# Nanobody swaps against a cold shock domain-containing protein

The target is a cold shock domain-containing protein from Vibrionaceae.

Target sequence: MANHRGYITVYEPLKGIGFIRRDRGKDVFLHYSNLDCPEESIIPGAYVTFELKDTPKGPRAEKIQVIGSID

Starting nanobody, numbered sequentially along the chain: QVQLQESGGGLVQAGGSLRLSCAVSGSISSFEYMDWYRQAPGKQRELVASLSSSGVKGYADSVKGRFTITRDNAKNTVYLQMNSLKPEDTAVYYCHADDSGGGVPSEDDQYWGQGTQVTVSS

The predicted pose of the binder on its target:
């Protein structure tokens, strides 16, 4: 079950990468291959849920779903 | 022990408004997130609104522009103002507190209220 949440700060569609901001901790890396939602929904301010994976390069999101947007 | 108590649910006609309250027995500012979820019969529980300790608010697409999450730290209370209600908003609404930080959540980091029924008639 995806149990983390945050909002998209940036997404570069040509590269398929972006970042998710959390309330606490580092921004989480997003790669398009880990999306469980349409790529076109990944826009700045989109509110997402995800599973967190710690990697040597930093935290990475998996099973990413857009549920809505920030205020 | 942290306890969450919802109130303010009821029956309302479409287009109407309700304000849900969630009284928390501990300090609400210590939780990473205070949330409202809802669950309609036969459906999965879904996140409706989330308020971070730093003040960021996130909303499901189905409610954005109609629902507002707020908090009153002095009263240790979280609110969900629900405007322009639709029959599809009918559900049990749950208050939720999450203190997972940047790490892996555990059951000891999450607290649920008992739920309050909201019914929107057409």
């Amino acid at each position: 079950m995806a149990n983390h949440r945050g909002y998209i700060t940036v997404y570069e569609p040509l590269k398929g990468i972006g970042f998710i901001r959390r309330d606490r901790g580092k921004d989480v890396f997003l790669h398009y291959s880990n999306l469980d939602c349409p790529e076109e929904s990944i826009i700045p301010g989109a509110y997402v849920t995800f599973e967190l994976k710690d990697t040597p390069k930093g935290p990475r999101a998996e099973k990413i779903q857009v549920i809505g947007s920030i205020d | 022990q942290v306890q969450l108590q919802e109130s303010g649910g009821g029956l309302v006609q479409a287009g109407g408004s309700l304000r849900l309250s969630c009284a928390v027995s501990g300090s609400i500012s210590s939780f990473e997130y205070m949330d409202w979820y809802r669950q309609a019969p036969g459906k999965q529980r879904e996140l409706v609104a989330s308020l971070s300790s730093s003040g960021v608010k996130g909303y499901a697409d189905s409610v954005k522009g109609r629902f507002t999450i707020t908090r009153d730290n002095a009263k240790n209370t979280v609110y969900l103002q629900m405007n322009s209600l639709k029959p599809e908003d009918t559900a049990v609404y749950y208050c939720h507190a999450d203190d997972s930080g940047g790490g892996v959540p555990s059951e000891d980091d999450q607290y649920w209220g008992q739920g309050t029924q909201v019914t929107v008639s057409s």

All structures and binding changes here come from a computational model's assessment of predicted interfaces, not from measurement.

## Candidate 1

What do the nanobody swaps Ser29Thr, Asp98Leu and Gly101Arg do to the starting design?

Result: Predicted binding is improved. In CDR3, Leu98 trades a salt bridge with target Arg5 for packing against it, and framework Tyr37 gains a hydrogen bond to that arginine. Arginine's long side chain can suit both greasy and polar partners. Thr29 only grazes target Arg24, while Arg101 brings a like charge near it. No swap can be credited alone, and all three enter the incumbent, the best design so far.

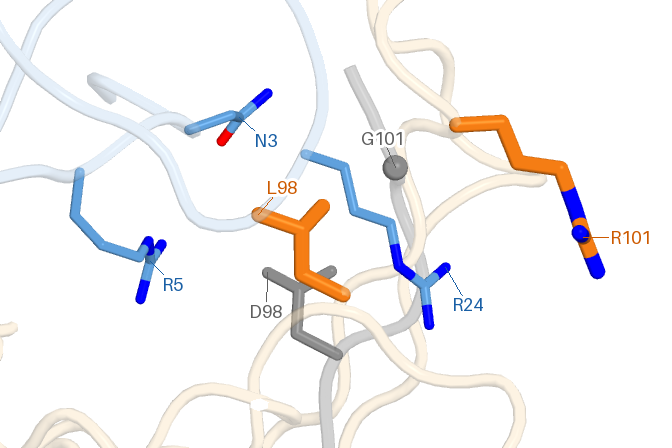
Asp98Leu and Gly101Arg near target Asn3, Arg5 and Arg24, with old side chains gray, new ones orange and target residues blue. Dashes in these pictures mark polar contacts in a single prediction; some don't hold up in repeat predictions, and the text doesn't count them.

## Candidate 2

How does the incumbent respond to Ser30Leu, Lys57Leu and Asp99Gln?

Result: The set is expected to reduce affinity sharply. Neutral Gln99 loses the CDR3 salt bridge to target Arg24, and Leu30 gives up a faint contact with the same residue. In CDR2, Leu57 keeps the backbone hydrogen bond to target Asp71 and adds packing. The lost charge pair may matter, but it is not tested alone. The incumbent stays.

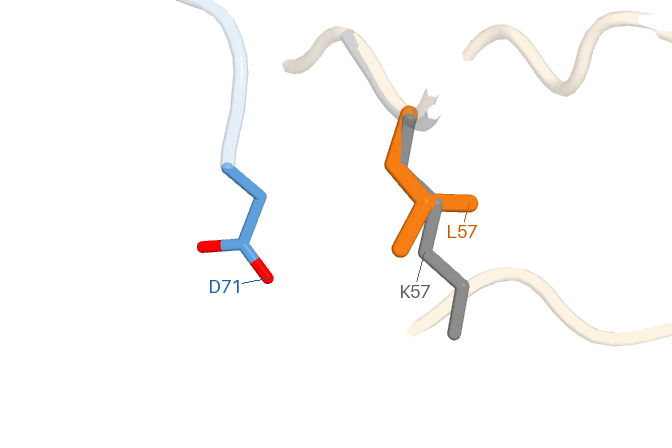
Lys57Leu beside target Asp71.

## Candidate 3

What follows from combining Tyr33Phe, Ser50Tyr and Gly102Asp?

Result: The combination is computed to be strongly unfavorable, and no reliable bound arrangement emerges. In the incumbent, CDR1 Tyr33 hydrogen-bonds to the backbone of target Arg5 and Asp23, CDR2 Ser50 hydrogen-bonds to target Tyr47, and Gly102 has no stable contact. Removing a hydroxyl at 33 or crowding position 50 could each be responsible. None of the swaps is kept.

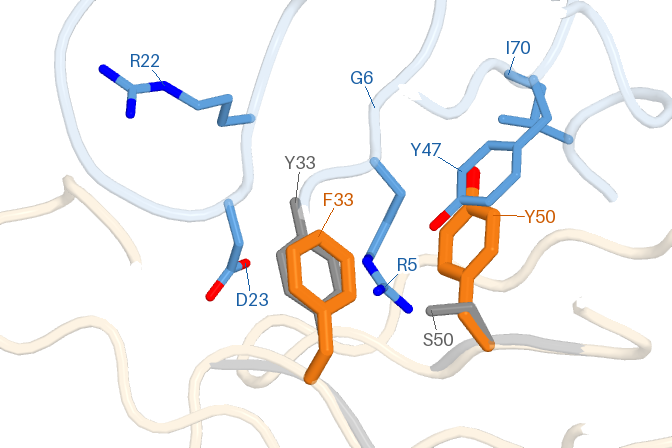
Tyr33Phe and Ser50Tyr overlaid on the earlier pose, near target Arg5, Asp23 and Tyr47.

## Candidate 4

What does Tyr33Pro do on its own?

Result: Predicted binding is greatly reduced, so Tyr33 stays. Proline still packs against target Arg5, but it lacks tyrosine's reach and hydroxyl, losing both hydrogen bonds and the packing on target Asp23. The nanobody's Glu32 and Asp99 also lose their packing and salt bridge, respectively, with target Arg24. A new backbone hydrogen bond from Ser53 to target Asp23 apparently cannot compensate.

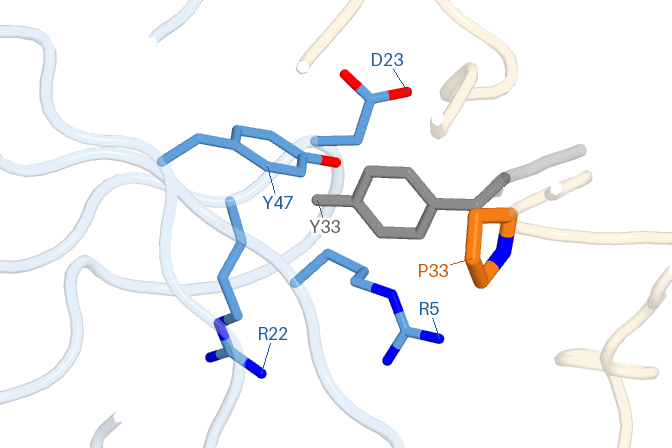
Tyr33Pro among target Arg5, Arg22, Asp23 and Tyr47.

## Candidate 5

How does Ser30Asn fare in CDR1?

Result: Predicted binding is essentially unchanged. Serine and asparagine both merely brush target Arg24, so exchanging one small polar group for another probably matters little at this edge of the interface. The incumbent keeps Ser30.

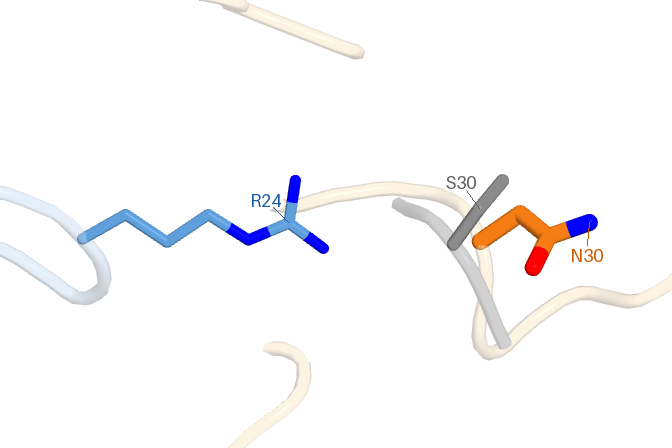
Ser30Asn next to target Arg24.

## Candidate 6

What happens when Glu32Ser, Tyr33Pro and Gly58Ala come together?

Result: The trio is expected to enhance affinity and is carried forward. Glu32 contacted target Arg24 but also held a negative charge near target Asp23, whereas neutral Ser32 hydrogen-bonds to that aspartate. Pro33 packs against target Arg5. In CDR2, Ala58 packs against target Tyr47 and Ile70, which glycine hardly reached, and the nanobody's Leu47 and Val56 gain packing on those two residues, respectively.

These gains seem to outweigh the loss of Tyr33's hydrogen bonds, Asp99's salt bridge and Asp61's backbone bond to target Ile67. Since proline alone was unfavorable, its effect evidently depends on the accompanying swaps.

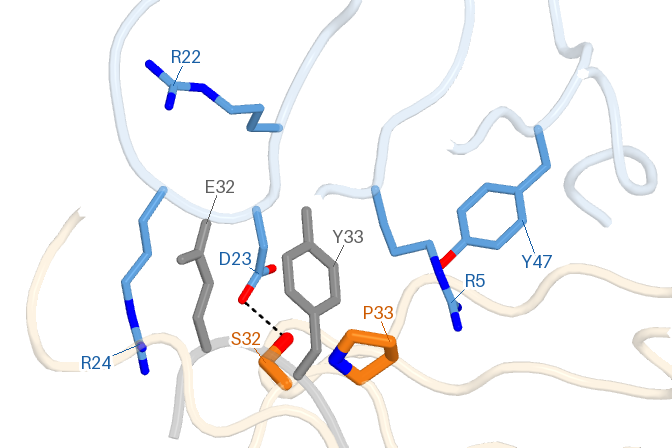
Tyr33Pro and Glu32Ser near target Arg5, Asp23 and Arg24.

## Candidate 7

What is the effect of Ala58Leu, His96Asp and Gln110Met?

Result: Predicted binding is reduced severely, with no dependable placement on the target. Ala58 lay against target Tyr47 and Ile70, where leucine may be too large. His96 only skimmed target Arg5, and Gln110 skimmed target Met1 and Asn3. The cause cannot be separated among the three, and the incumbent stands.

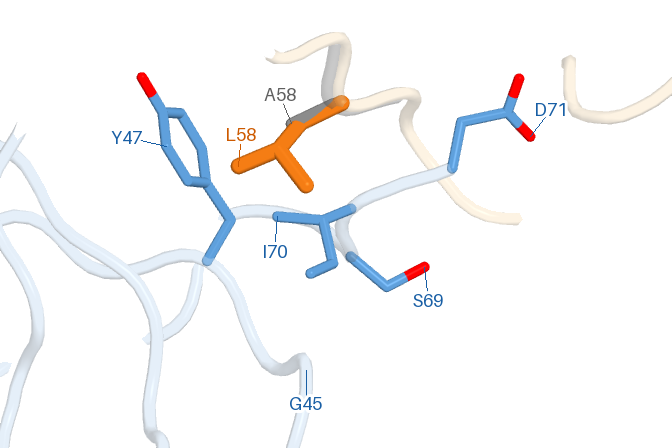
Ala58Leu overlaid on the earlier pose, beside target Tyr47, Ser69 and Ile70.

## Candidate 8

Where do Ser52Lys, Tyr59Phe and Arg101Gly take the design?

Result: They are computed to be highly unfavorable and are dropped. The model cannot settle on a complex. CDR2 Ser52 hydrogen-bonded to target Asp23, and although lysine complements that charge, it may be too long for the space. Tyr59 packed against target Asp71 and paired with the backbone of target Ser69, a bond phenylalanine could also make. Arg101 had only slight contact with target Arg24.

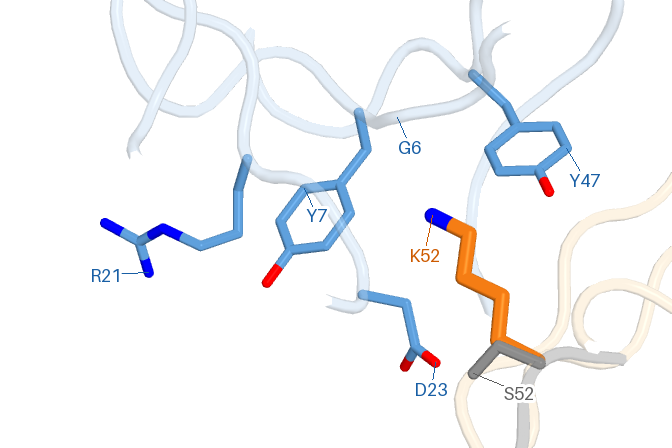
Ser52Lys overlaid on the earlier pose, near target Tyr7, Arg21 and Asp23.

## Candidate 9

What does Asp99Pro do in CDR3?

Result: Predicted binding is improved, and Pro99 joins the incumbent. Asp99 had already lost its salt bridge, and neither residue holds a steady target contact. Neighboring Leu98, however, gains packing against target Asn3. Proline restricts the backbone, so it may help by shaping the loop.

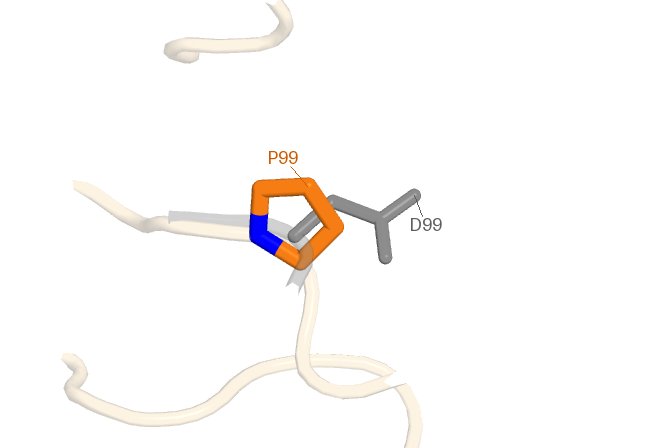
Asp99Pro, with no target residue close enough to draw.

## Candidate 10

What comes of Pro33Tyr, which restores the starting residue?

Result: This swap is expected to reduce affinity substantially. Tyr33 packs against target Arg5, as proline does, but does not recover its original hydrogen bonds, and Ser32 loses its bond to target Asp23. Tyrosine seems to suit the earlier surroundings, while proline may better position Ser32 in the present ones. Pro33 stays.

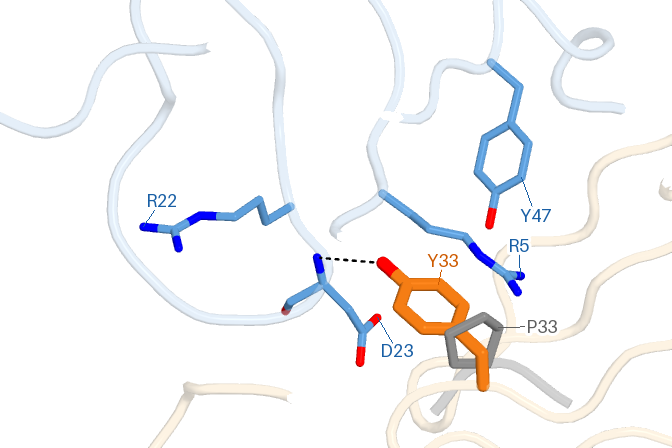
Pro33Tyr among target Arg5, Arg22, Asp23 and Tyr47.

## Candidate 11

How do Pro33Leu, Ser50Leu and Ser54Thr compare with the incumbent?

Result: Predicted binding is much reduced, and the complex has no trustworthy model. Leu50 cannot supply serine's hydrogen bonds to target Arg5 and Tyr47. Leu33 replaces the compact ring that lay on Arg5, and Thr54 adds a methyl where serine bonded to target Asp23. Lost polarity and added bulk are both plausible causes. All three are discarded.

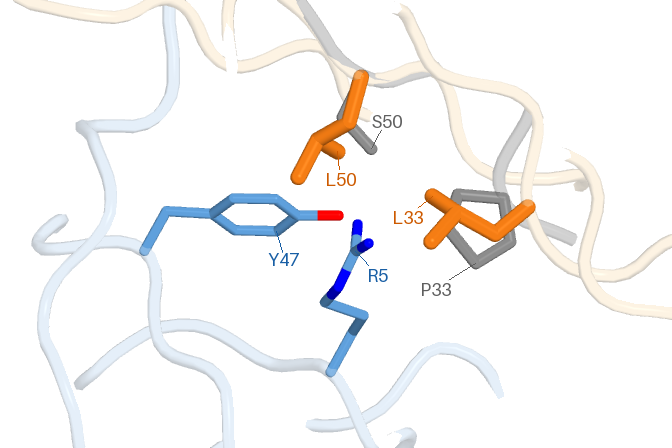
Ser50Leu and Pro33Leu overlaid on the earlier pose, beside target Arg5 and Tyr47.

## Candidate 12

What about Ser32Thr, Ser50Phe and Ser53Gly?

Result: The set is computed to be very unfavorable, and its binding position is unresolved. Ser32 and Ser53 both hydrogen-bonded to target Asp23. Threonine retains a hydroxyl, but glycine has none. Phe50 puts a large nonpolar ring where serine bonded to target Arg5 and Tyr47. Bulk at 50 is a recurring suspect, though always accompanied by other swaps. The serines remain.

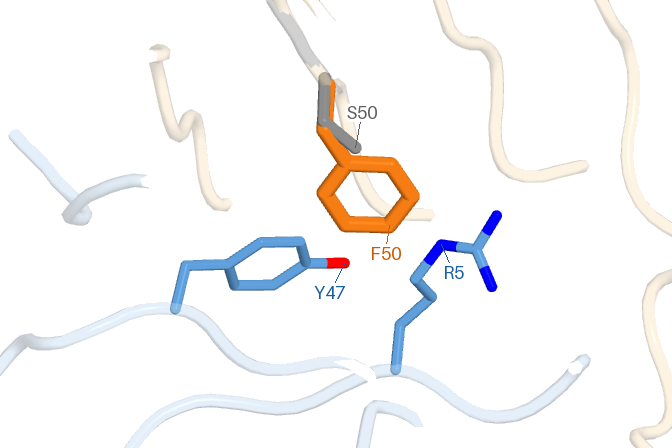
Ser50Phe near target Arg5 and Tyr47.

## Candidate 13

What do Pro33Phe, Leu98Asn and Glu107Asp do together?

Result: They are expected to reduce affinity, so the incumbent holds. Phe33 packs against target Asn3 as well as Arg5, but Ser32 loses its bond to target Asp23, as it did with tyrosine at 33. Polar Asn98 gives up leucine's packing on target Asn3 and Arg5. Asp107 adds hydrogen bonds to target Asn3 and His4, and Ser53 adds a backbone bond to target Asp23, yet these apparently fall short of the losses.

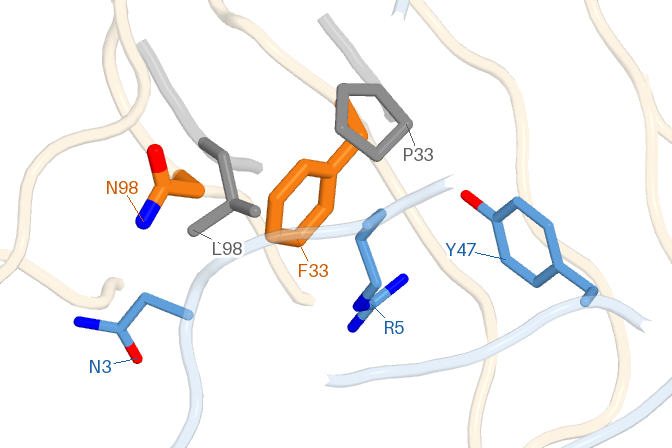
Pro33Phe and Leu98Asn near target Asn3, Arg5 and Tyr47.

## Candidate 14

What changes with Ala58Gly, the removal of one methyl group?

Result: Predicted binding is sharply reduced, and Ala58 is retained. Glycine makes only glancing contact with target Tyr47 and Ile70, where alanine packed. The nanobody's Leu47 shifts its packing from target Tyr47 to Arg5, and Ser50 loses its bond to Arg5, although Asp61 regains its backbone bond to target Ile67. This isolated swap suggests that the methyl fills a small hydrophobic gap and steadies nearby contacts.

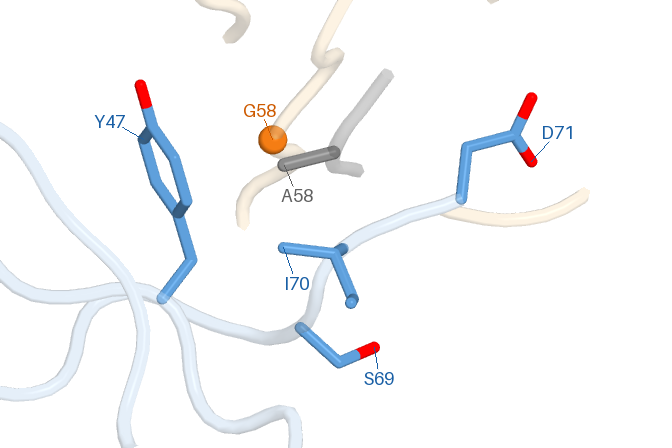
Ala58Gly beside target Tyr47, Ser69, Ile70 and Asp71.

## Candidate 15

How does the design fare with Ser50Gly, Ser54Tyr and Val56Asn in CDR2?

Result: These swaps are computed to be strongly unfavorable and yield no credible complex. Gly50 lacks the hydroxyl that engaged target Arg5 and Tyr47. Tyr54 is far larger than the serine that bonded to target Asp23, and Asn56 puts a polar amide where valine packed against target Tyr7 and Ile70. Any of these could contribute, and none is adopted.

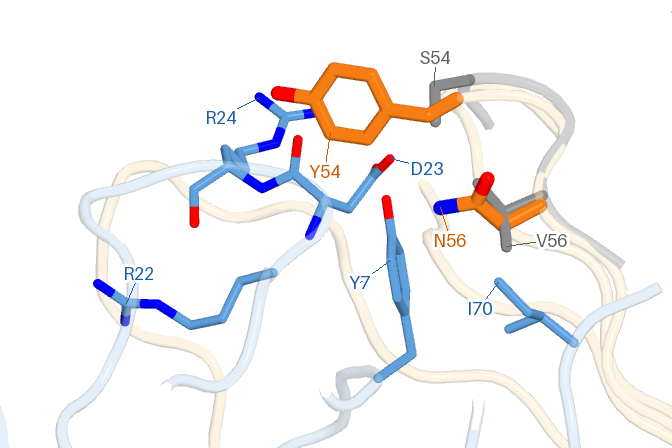
Val56Asn and Ser54Tyr overlaid on the earlier pose, near target Tyr7, Asp23 and Ile70.

## Candidate 16

What does Pro105Tyr do in CDR3?

Result: It is expected to enhance affinity and enters the incumbent. Neither residue touches the target consistently. The difference appears at the nanobody's Arg101, which now packs against target Arg22, despite their like charges, and gains a backbone hydrogen bond to target Arg24. Releasing proline's constraint may let the loop settle differently, though the contacts reveal no direct role for tyrosine.

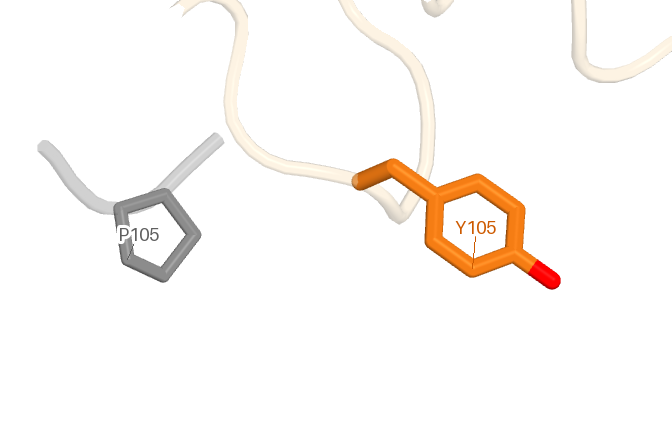
Pro105Tyr, with the old nanobody overlaid on the new pose and no target residue close enough to draw.

## Candidate 17

What is the outcome of Pro33Leu, Asp35Thr and Asp108Phe?

Result: Predicted binding is heavily reduced, and the model finds no convincing way to place the nanobody. Neutral Thr35 cannot replace aspartate's salt bridge to target Arg5, and Leu33 alters the packing on the same arginine. Asp108 scarcely reached target Asn3. Disrupting two partners of Arg5 at once is a likely explanation. The incumbent is unchanged.

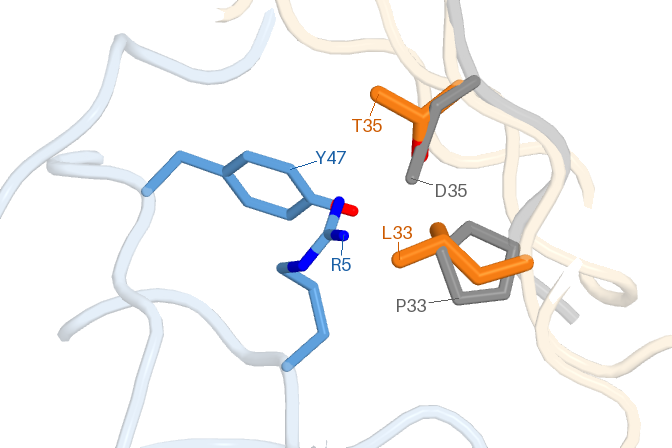
Pro33Leu and Asp35Thr overlaid on the earlier pose, near target Arg5 and Tyr47.

## Candidate 18

How does Lys57Pro affect the interface?

Result: The swap is computed to be markedly unfavorable, so Lys57 stays. The backbone hydrogen bond to target Asp71 survives, but the nanobody loses Val56's packing on target Tyr7, Tyr37's packing on target Met1 and Arg101's backbone bond to target Arg24. Proline may distort this stretch of CDR2 enough to shift the whole binder.

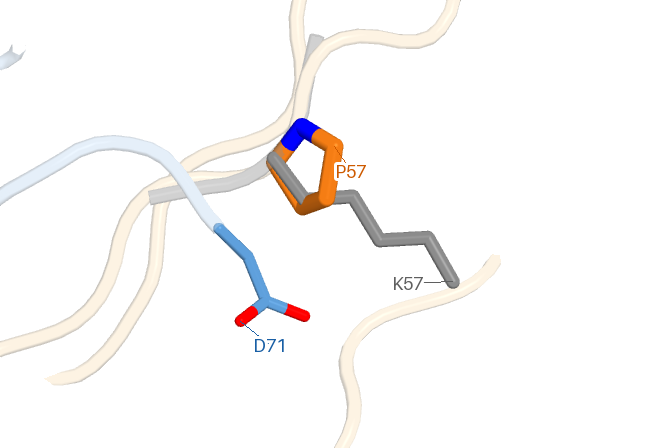
Lys57Pro beside target Asp71.

## Candidate 19

What do Ser52Ile, Arg101Asn and Glu107Asp bring?

Result: Together they are expected to reduce affinity and are not kept. Ile52 packs against target Asp23 but cannot form serine's hydrogen bond. The shorter Asn101 loses arginine's contacts with target Arg22 and Arg24. Asp107 drops the backbone bond to target Asn3, and the nanobody's Tyr37 and Gln110 let go of target Met1. The losses are too widespread to assign to one swap.

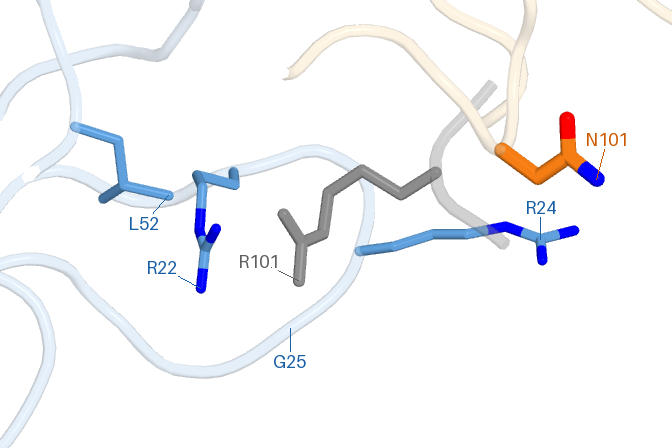
Arg101Asn near target Arg22, Arg24, Gly25 and Leu52.

## The overall best design

Candidate 16 is the overall best, with greatly improved predicted binding over the start and a confidently modelled interface. It carries Ser29Thr, Glu32Ser, Tyr33Pro, Gly58Ala, Asp98Leu, Asp99Pro, Gly101Arg and Pro105Tyr.

Final sequence: QVQLQESGGGLVQAGGSLRLSCAVSGSITSFSPMDWYRQAPGKQRELVASLSSSGVKAYADSVKGRFTITRDNAKNTVYLQMNSLKPEDTAVYYCHALPSRGGVYSEDDQYWGQGTQVTVSS

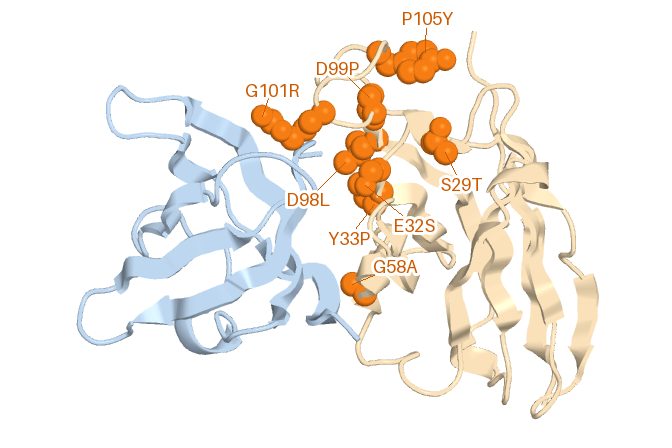
The final complex, with the target pale blue, the nanobody pale orange and side chains that differ from the start as orange spheres.

## What this target wants from a binder

The predictions favor small hydroxyl side chains around target Asp23, supplied by the nanobody's Ser32, Ser52, Ser53 and Ser54. At target Arg5 they favor a mixture: negative charge from Asp35, hydrogen bonds from Tyr37 and Ser50, and nonpolar packing from Pro33 and Leu98. Proline at 33 is favored only in context, here alongside Ser32 and Ala58.

The target's Tyr7, Tyr47, Ile67 and Ile70 are best met by modest hydrophobic groups, namely Leu47, Val56 and especially Ala58. The nanobody's residues 57 and 59 pair their backbones with target Asp71 and Ser69. In CDR3, the predictions favor Pro99 and Tyr105, probably for loop shape, with the long Arg101 reaching target Arg22 and Arg24.

Single swaps argue against glycine at 58, proline at 57 and tyrosine at 33 once the neighboring sequence has changed. Combined swaps suggest, less certainly, avoiding bulk at 50, 52, 54 and 58, removal of the CDR2 hydroxyls, and loss of the charge at 35.